Fitting an antibody to a charged strand surface on a secreted glycoprotein

How does an antibody hold a surface where opposite charges sit side by side? The site on this secreted glycoprotein is made mostly of beta strands, with glutamates and arginines interspersed among threonines, tyrosines and valines. Polar groups that give up water need new partners, while the nonpolar patches between them need a close fit.

Target sequence: MNRRTLLRRTAAASVALPLAGCLRSGNDEAGLTVAESTYEEGENGNAVVVATVSNPSGREASGTLYVNTEFDDESYTRVREITLGPNETTVVRVEYDVAYDDVTNASWNTDIVED

Starting antibody Fv: VH: EVQLVESGGGLVQPGGSLRLSCAASGFKFSKFWMNWVRQAPGKGLEWVGEIANKANSYTTHYAESVKGRFTISRDDSKNSLYLQMNSLKTEDTAVYYCARERVVDVGGRKIRSFLNPWGQGTTVTVSS VL: DIVMTQTPLSLSVTPGQPASISCKSSQSLTYPRLGTYLNWVLQKPGQSPQRLIYEASVRSSGVPDRFSGSGSGTDFTLKISRVEAEDVGVYYCMQSLSLITFGQGTKLEIK

A model of the two together, with the target as the first chain:
Amino acid sequence: MNRRTLLRRTAAASVALPLAGCLRSGNDEAGLTVAESTYEEGENGNAVVVATVSNPSGREASGTLYVNTEFDDESYTRVREITLGPNETTVVRVEYDVAYDDVTNASWNTDIVED
Amino acid sequence: EVQLVESGGGLVQPGGSLRLSCAASGFKFSKFWMNWVRQAPGKGLEWVGEIANKANSYTTHYAESVKGRFTISRDDSKNSLYLQMNSLKTEDTAVYYCARERVVDVGGRKIRSFLNPWGQGTTVTVSS
Amino acid sequence: DIVMTQTPLSLSVTPGQPASISCKSSQSLTYPRLGTYLNWVLQKPGQSPQRLIYEASVRSSGVPDRFSGSGSGTDFTLKISRVEAEDVGVYYCMQSLSLITFGQGTKLEIK
């Protein structure tokens, strides 16, 4: 899974975060992976989730990135098609028609299904 | 690489029948919805119909202009899509394209990706 | 059926100049929780159609950043910041909310 960043995160510090290195280890046989994701304010003031997708393999890989987001208990799903050559990385920005300043709690997860 | 190749086009008289095929490769065909789109000479694109994947029971939908005359089917074991065209009319003259579509179910609603890729097309001419 | 209306239907542009194509739908294509069901397709001369933009503003892989899409609800725009010779063709907007329908197409030519 996932990483989580919340505007009102509890100090419980998702204990899984200390294991991020182990959970995020690259694999030369792995295809597309989400290397990281963040939540930020876009230039127009809207909420944006930014995902960095990489292909650490020696072959071209393609697939579908799923971005599932909750803003104050409202669920949002976005789908992005990804194609990356060997060792390529891309930054995927998902902008929501939701003002960043109106969001009290945000959480998100990402998943990739290879073709 | 992902490929779609149509075949089966040709010349046919009004009232006749013709069966088009679309051979798919380079992706997991059974996971995707498939579409037929046509383009009459000198005209724009016109959607013909779709067939859902196995998870959505292979449900079909058709444009009103072809409903009752055209039947879309697929054979996932052969990675093939078909268009059976009956009672052909001169206005059915067109280049016919197959196109792949990913469709995602979210809580009873669908997120539908744009048609990608498209095949190279096969020409159907309906003429006396 | 959802009717898609494009303007202009024909556009002649000097290389290096911008181009803009409008598309209006007969009903809203925007669902904030699920996205916007508006797409742009390019058909270059003698070629099959290819996806250019999906979800109103997302460029397909390999599409140059001089192409941008915008809009929501019923009003959408495709812009080319600087037209190049390879951009010649017919541009279609397309909705995927229900049974797929296309706009009439906009033929882009170089003058």
């Amino acid at each position: 899974m996932n990483r989580r960043t919340l505007l009102r995160r509890t100090a419980a510090a998702s204990v899984a975060l200390p294991l991020a290195g182990c959970l995020r280890s690259g694999n030369d046989e792995a295809g597309l992976t989400v290397a990281e994701s963040t939540y930020e304010e876009g230039e127009n003031g809207n909420a944006v989730v930014v995902a960095t997708v990489s292909n650490p393999s020696g072959r071209e890989a393609s697939g579908t990135l799923y971005v599932n987001t909750e803003f104050d208990d409202e669920s949002y799903t976005r789908v992005r098609e990804i194609t990356l050559g060997p060792n390529e990385t891309t930054v995927v920005r998902v902008e929501y028609d939701v003002a960043y300043d109106d969001v009290t709690n945000a959480s998100w997860n990402t998943d990739i299904v290879e073709d | 690489e992902v490929q779609l190749v149509e075949s089966g086009g040709g010349l046919v008289q009004p009232g006749g029948s013709l069966r088009l095929s679309c051979a798919a490769s380079g992706f997991k065909f059974s996971k995707f919805w498939m579409n037929w789109v046509r383009q009459a000479p000198g005209k724009g694109l016109e959607w013909v119909g779709e067939i859902a994947n196995k998870a959505n029971s292979y449900t079909t939908h058709y444009a009103e202009s072809v409903k009752g005359r055209f039947t879309i089917s697929r054979d996932d074991s052969k990675n093939s899509l078909y268009l059976q065209m009956n009672s052909l009319k001169t206005e059915d003259t067109a280049v016919y394209y197959c196109a792949r579509e990913r469709v995602v179910d979210v809580g009873g609603r669908k997120i539908r990706s744009f048609l990608n890729p498209w095949g190279q097309g096969t020409t159907v001419t309906v003429s006396s | 059926d959802i009717v898609m209306t494009q303007t202009p239907l024909s556009l002649s542009v000097t290389p290096g100049q911008p181009a803009s194509i409008s598309c209006k739908s007969s009903q809203s294509l925007t669902y904030p929780r699920l996205g916007t069901y508006l797409n742009w397709v390019l058909q270059k001369p003698g070629q099959s159609p290819q996806r250019l933009i999906y979800e109103a503003s997302v460029r397909s892989s390999g599409v140059p950043d001089r192409f941008s899409g915008s809009g929501s609800g019923t009003d959408f725009t495709l812009k080319i910041s600087r037209v190049e010779a390879e951009d010649v063709g017919v541009y279609y907007c397309m909705q995927s909310l229900s049974l797929i329908t296309f706009g009439q197409g906009t033929k882009l030519e170089i003058k």

Binder residues are marked HC for the heavy chain or LC for the light chain, and residues with neither mark belong to the target. Numbering runs sequentially along each chain and follows no antibody scheme. All structures and binding effects here are inferred by computation, not observed in experiments. Each step alters the incumbent, the best design so far, and its changes are kept only if it ranks better.

1. What happens when HC K28T in CDR-H1 is combined with LC Y31D and LC R33K in CDR-L1? HC K28 has no stable contact, and LC Y31 grazes target R78. LC R33 forms a salt bridge with E74 and hydrogen-bonds through its backbone to T77 and R78. Prediction: The design ranks better and becomes the incumbent. LC K33 keeps those bonds and packs against E74 and Y76, while HC T28 brushes D115 and LC D31 brushes R78. This step alone cannot show which change helps.

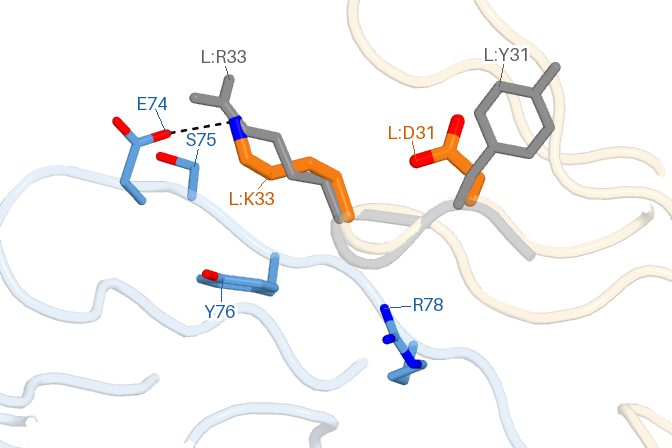
LC R33K and LC Y31D, with old side chains in gray, new ones in orange, and target E74, S75, Y76 and R78 in blue. These views use one predicted model apiece and draw its polar contacts as dashes; the text counts only contacts that most of the models share.

2. LC G35 in CDR-L1 lightly touches target R78, so what does an acid, LC G35D, do there? Prediction: It gives a poorer predicted binder. The aspartate finds no lasting partner, and HC I111 loses its packing on T77. A side chain here may disturb a loop shape that glycine permits.

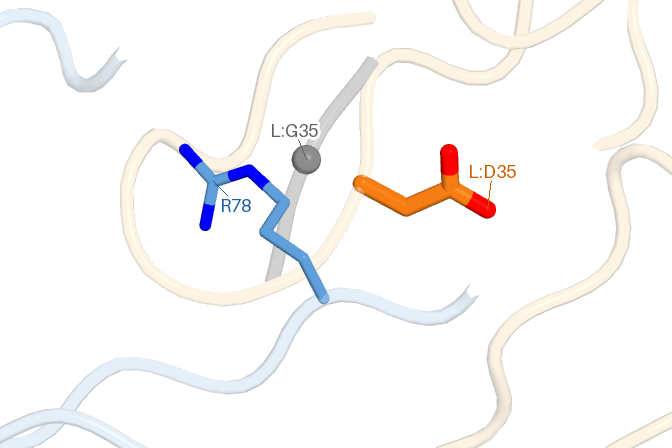
LC G35D beside target R78.

3. What about HC R100E and HC F114Y in CDR-H3, together with LC G35A? HC R100 has no stable contact, HC F114 lies against target V79 and E81, and LC G35 grazes R78. Prediction: This combination ranks far worse. HC Y114 only brushes V79, the other new residues make no lasting contact, and LC E55 loses its salt bridge to R78. Lost packing and charge pairing probably both contribute.

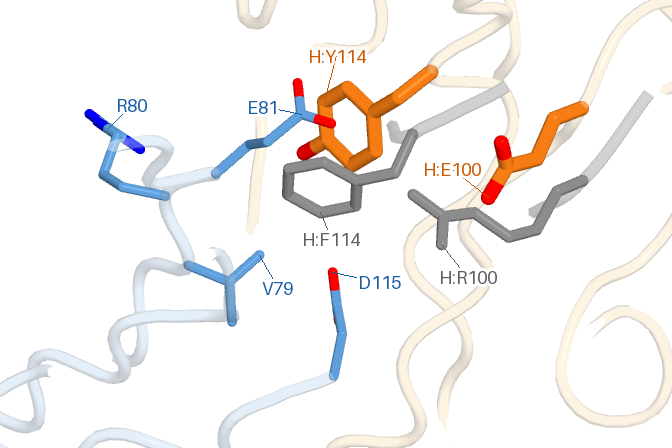
HC F114Y and HC R100E with target V79, R80, E81 and D115.

4. How does the reversal LC K33R fare alone? The lysine packs against target E74 and Y76, pairs with the charge of E74, and makes backbone bonds to T77 and R78. Prediction: The ranking is essentially unchanged, so lysine stays. Arginine preserves the salt bridge, the backbone bonds and the Y76 packing. The gain in step 1 therefore probably comes from HC K28T, LC Y31D or both.

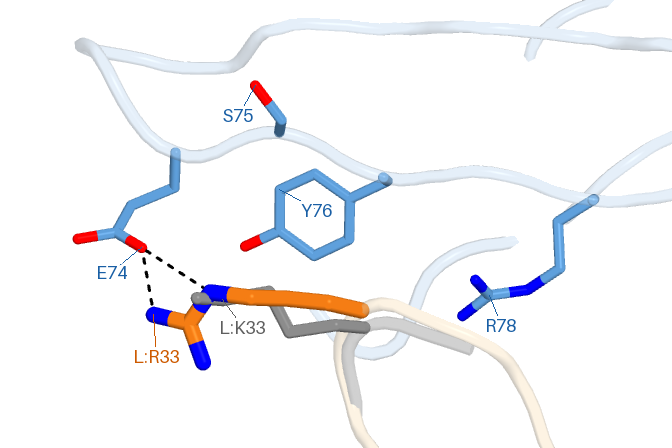
LC K33R with target E74, S75, Y76 and R78.

5. What follows from LC P32R, at a CDR-L1 proline whose backbone hydrogen-bonds to target R78? Prediction: The variant is a better predicted binder and takes over as the incumbent. Arginine keeps the backbone bond and adds a hydrogen bond to Y76 and a salt bridge to E74, while LC K33 gives up its own bridge to E74. The longer polar reach plausibly accounts for the gain.

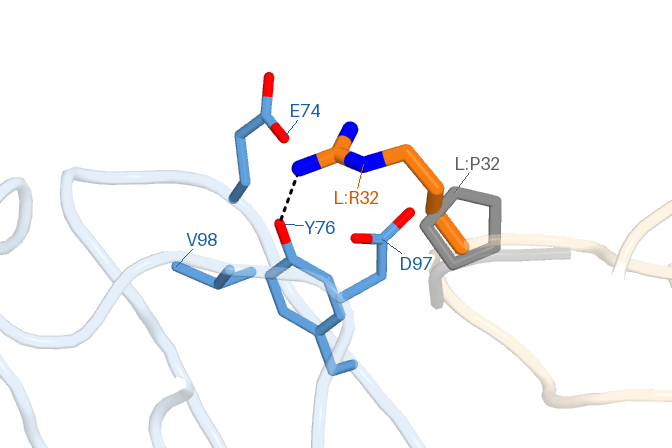
LC P32R with target E74, Y76, D97 and V98, the old binder overlaid on the new pose.

6. The ring of HC F114 rests on target V79 and E81, so what does a positive charge, HC F114K, do? Prediction: The design ranks far worse. Lysine only skims both residues. Although HC R100 gains a salt bridge to D115, HC R102 loses its bridge to E81 and HC V104 leaves V79. The added charge seems to unsettle the surrounding loop.

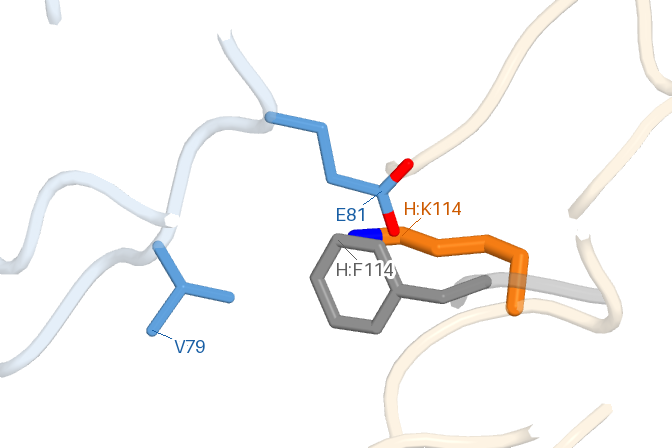
HC F114K beside target V79 and E81.

7. HC S113 in CDR-H3 has no stable target contact, so what comes of HC S113L? Prediction: It ranks about level with the incumbent and is not kept. Leucine reaches V79, but HC F114 loses that same contact and HC I111 loses T77. The new packing apparently just offsets what is lost.

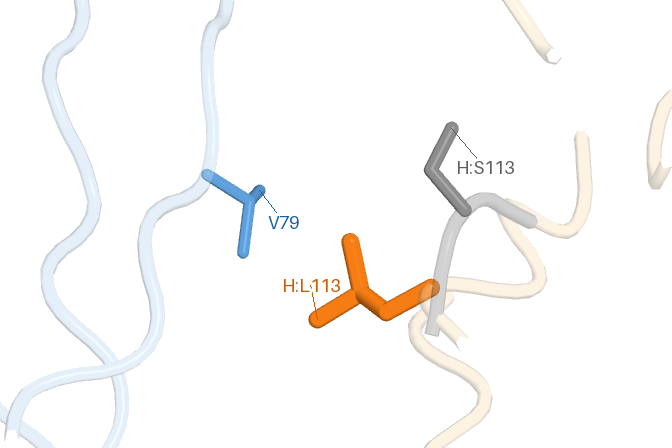
HC S113L beside target V79.

8. What does HC V106Y do to a CDR-H3 valine that sits against target T77? Prediction: The result is a poorer predicted binder. Tyrosine still packs against T77, so the contacts do not explain the decline.

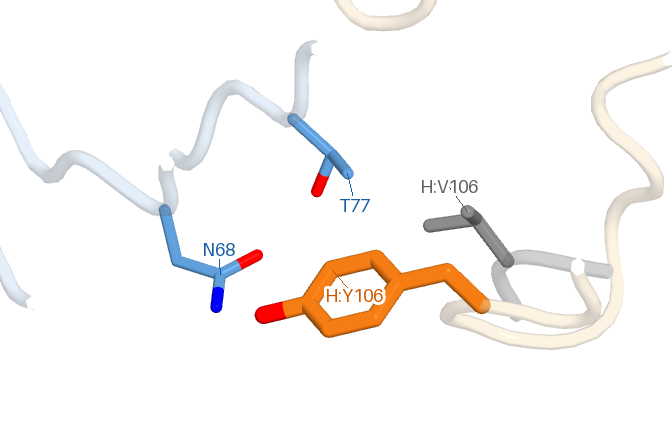
HC V106Y with target N68 and T77.

9. And HC N116Y, where a CDR-H3 asparagine just reaches target E81? Prediction: There is little difference in rank, and asparagine stays. Tyrosine both packs against E81 and hydrogen-bonds to it. That glutamate already has several binder partners, so another may add little.

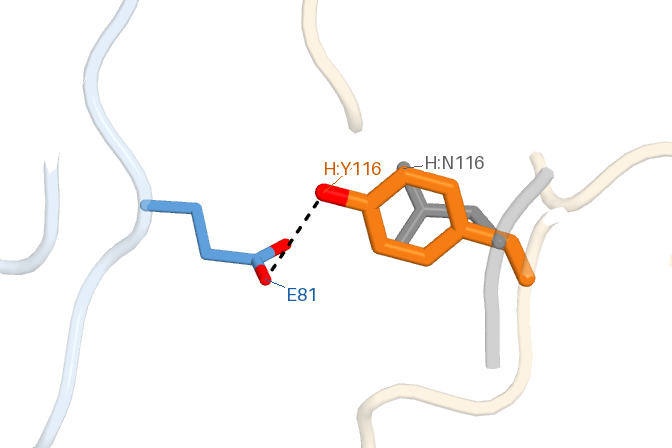
HC N116Y beside target E81.

10. How do HC F114Y, LC D31Y and the CDR-L2 change LC S61L act together? HC F114 covers target V79 and E81, while LC D31 grazes R78 and LC S61 grazes T83. Prediction: They make a far poorer predicted binder. LC L61 settles against T83, but LC Y31 has no stable contact and HC Y114 only skims V79 and E81. HC V104 also loses V79, and HC I111 loses T77. Its recurrence from step 3 casts suspicion on HC F114Y, though neither step isolates it.

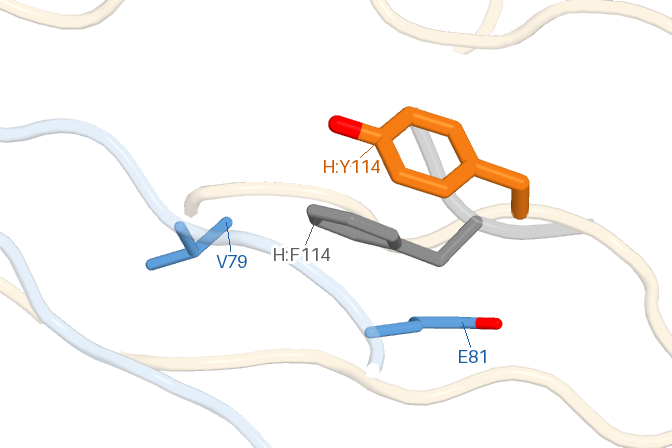
HC F114Y beside target V79 and E81.

11. What if HC F114G removes the side chain that lies against target V79 and E81? Prediction: This ranks better and is carried forward as the incumbent. Glycine makes no stable contact itself, but HC F32 now packs against D115, and HC R102 and LC Y54 against E81. Removing the ring may let its neighbours settle closer, whereas lysine and tyrosine keep bulk there and add a polar tip.

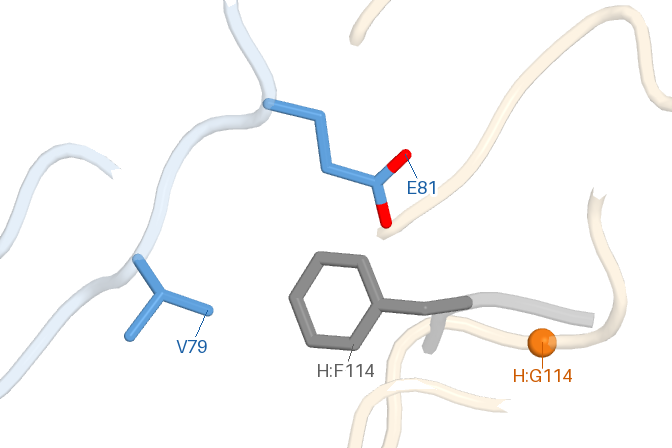
HC F114G beside target V79 and E81.

12. What is the effect of HC F27H, HC F32K and LC K33L? Both CDR-H1 phenylalanines rest on target D115, and LC K33 lies along E74 and Y76 while making its backbone bonds. Prediction: The variant ranks far worse. Neither new HC residue holds D115. LC L33 keeps Y76 and the backbone bonds but not E74, and LC R32 loses a hydrogen bond that it makes to the D97 backbone in the incumbent. Losses on either chain could be responsible.

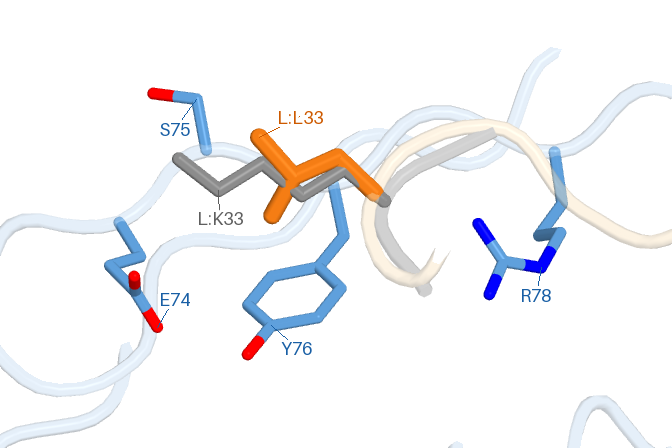
LC K33L with target E74, S75, Y76 and R78.

13. Where do HC V104I, LC Y54I and LC V58D lead? HC V104 in CDR-H3 contacts target Y66 and V79, and LC V58 in CDR-L2 contacts R80. The framework residue LC Y54 packs against R80 and E81 and hydrogen-bonds to the E81 backbone. Prediction: A far poorer predicted binder results. LC D58 adds a salt bridge to R80, but LC I54 disengages, HC I104 keeps only Y66, and HC F32 leaves D115. The new charge pair seems unable to repay the combined losses.

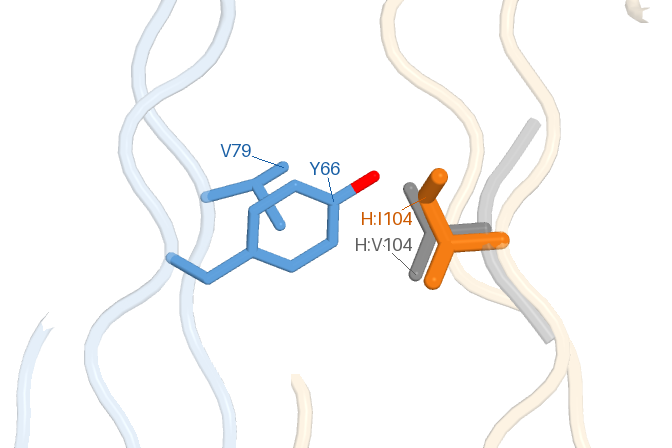
HC V104I with target Y66 and V79.

14. What of HC T28S, HC I111L and LC D31T? HC I111 in CDR-H3 packs against target T77, while HC T28 brushes D115 and LC D31 brushes R78. Prediction: Together they rank far worse. The light touches persist, and HC L111 spreads across T77, R78 and V79. However, packing is lost between HC F32 and D115, HC V104 and V79, and LC Y54 and E81. A local gain may come at the expense of the wider fit, though no single change can be blamed.

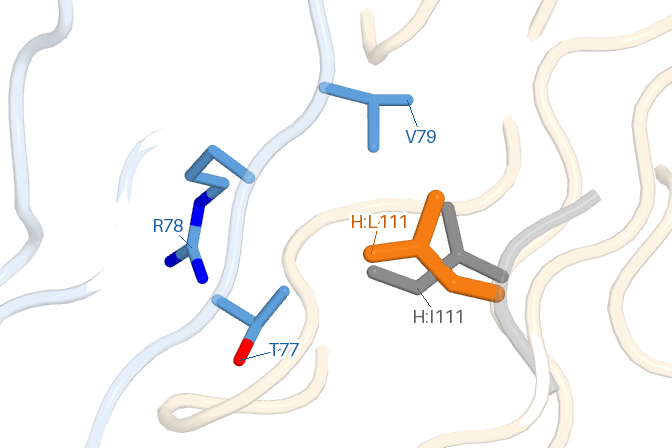
HC I111L with target T77, R78 and V79.

15. LC L34 in CDR-L1 skims target T77 and R78, so how does LC L34Y fare? Prediction: It ranks worse. Tyrosine packs against T77, but HC I111 loses that contact and LC K33 comes away from E74. The larger ring probably crowds its neighbours.

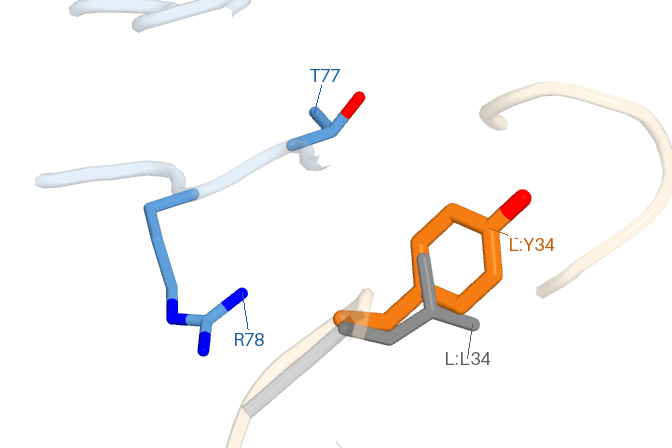
LC L34Y beside target T77 and R78.

16. What happens when LC K33Q neutralizes the lysine lying along target E74 and Y76? Prediction: The two designs rank much alike, and the incumbent stands. Glutamine keeps the Y76 packing and the backbone bonds to T77 and R78, and trades the E74 contact for a hydrogen bond to the S75 backbone. With LC R32 next door, a charge here appears dispensable.

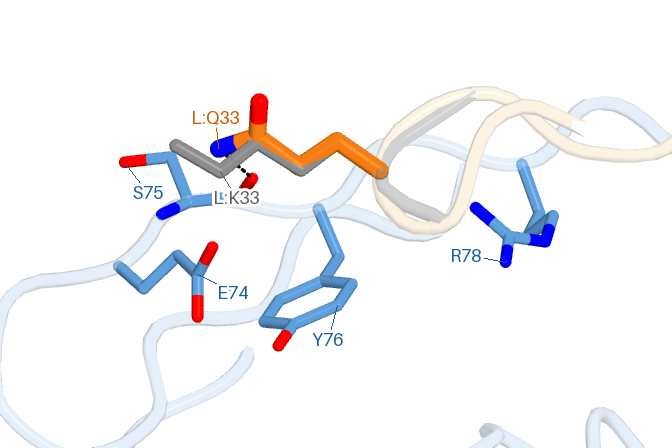
LC K33Q with target E74, S75, Y76 and R78.

17. And if LC K33I puts a branched hydrocarbon in place of that same lysine beside target E74 and Y76? Prediction: This is a poorer predicted binder. Isoleucine retains the packing and backbone bonds, but LC R32 loses its hydrogen bond to the D97 backbone, as in the leucine-containing variant of step 12. Long polar side chains may support this loop's arrangement better.

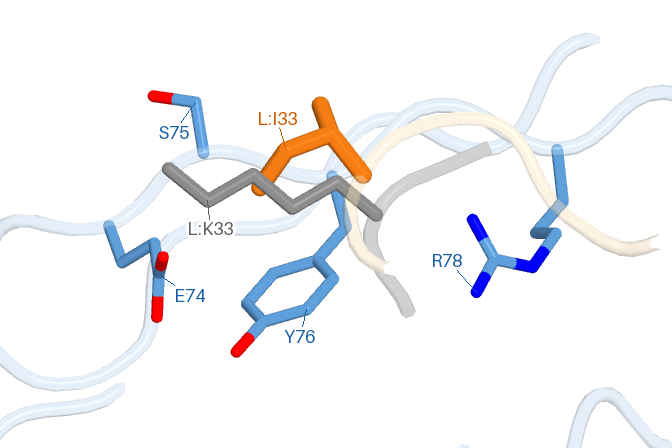
LC K33I with target E74, S75, Y76 and R78.

The best design overall is the incumbent from step 11, carrying HC K28T, HC F114G, LC Y31D, LC P32R and LC R33K. It ranks far better than the start, and its interface is predicted with confidence.

Final sequence: VH: EVQLVESGGGLVQPGGSLRLSCAASGFTFSKFWMNWVRQAPGKGLEWVGEIANKANSYTTHYAESVKGRFTISRDDSKNSLYLQMNSLKTEDTAVYYCARERVVDVGGRKIRSGLNPWGQGTTVTVSS VL: DIVMTQTPLSLSVTPGQPASISCKSSQSLTDRKLGTYLNWVLQKPGQSPQRLIYEASVRSSGVPDRFSGSGSGTDFTLKISRVEAEDVGVYYCMQSLSLITFGQGTKLEIK

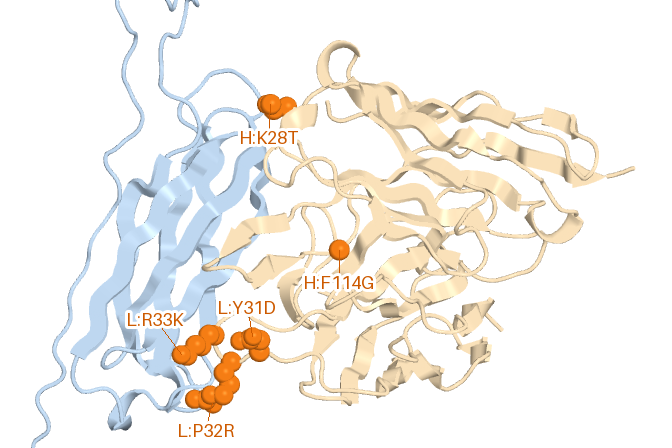
The final complex, with the target in pale blue, the binder in pale orange, and side chains that differ from the start as orange spheres.

So what does this target want from a binder? In CDR-L1, the predictions favor backbone hydrogen bonds to target T77 and R78, with a long polar residue such as lysine, arginine or glutamine at LC 33. They also favor arginine at LC 32, which pairs with E74 when introduced and with D97 in the final model. Further along the target strand, charges are matched: LC E55 meets R78 and R80, and LC R51 meets E81. The aromatic LC Y54 and the nonpolar LC V58 pack against R80.

On the heavy chain, the modelled interface rests on HC R102, which reaches T64, E81 and D115, and on the rings of HC F27 and HC F32 against D115. The compact hydrocarbons HC V104, HC V106 and HC I111 cover Y66, V79 and T77, and glycine ranks best of the residues tried at HC 114.

The predictions disfavor lysine at HC 114, tyrosine at HC 106 or LC 34, aspartate at LC 35 and isoleucine at LC 33. An added contact does not by itself improve predicted binding here, so each change has to be judged together with what its neighbours gain or lose.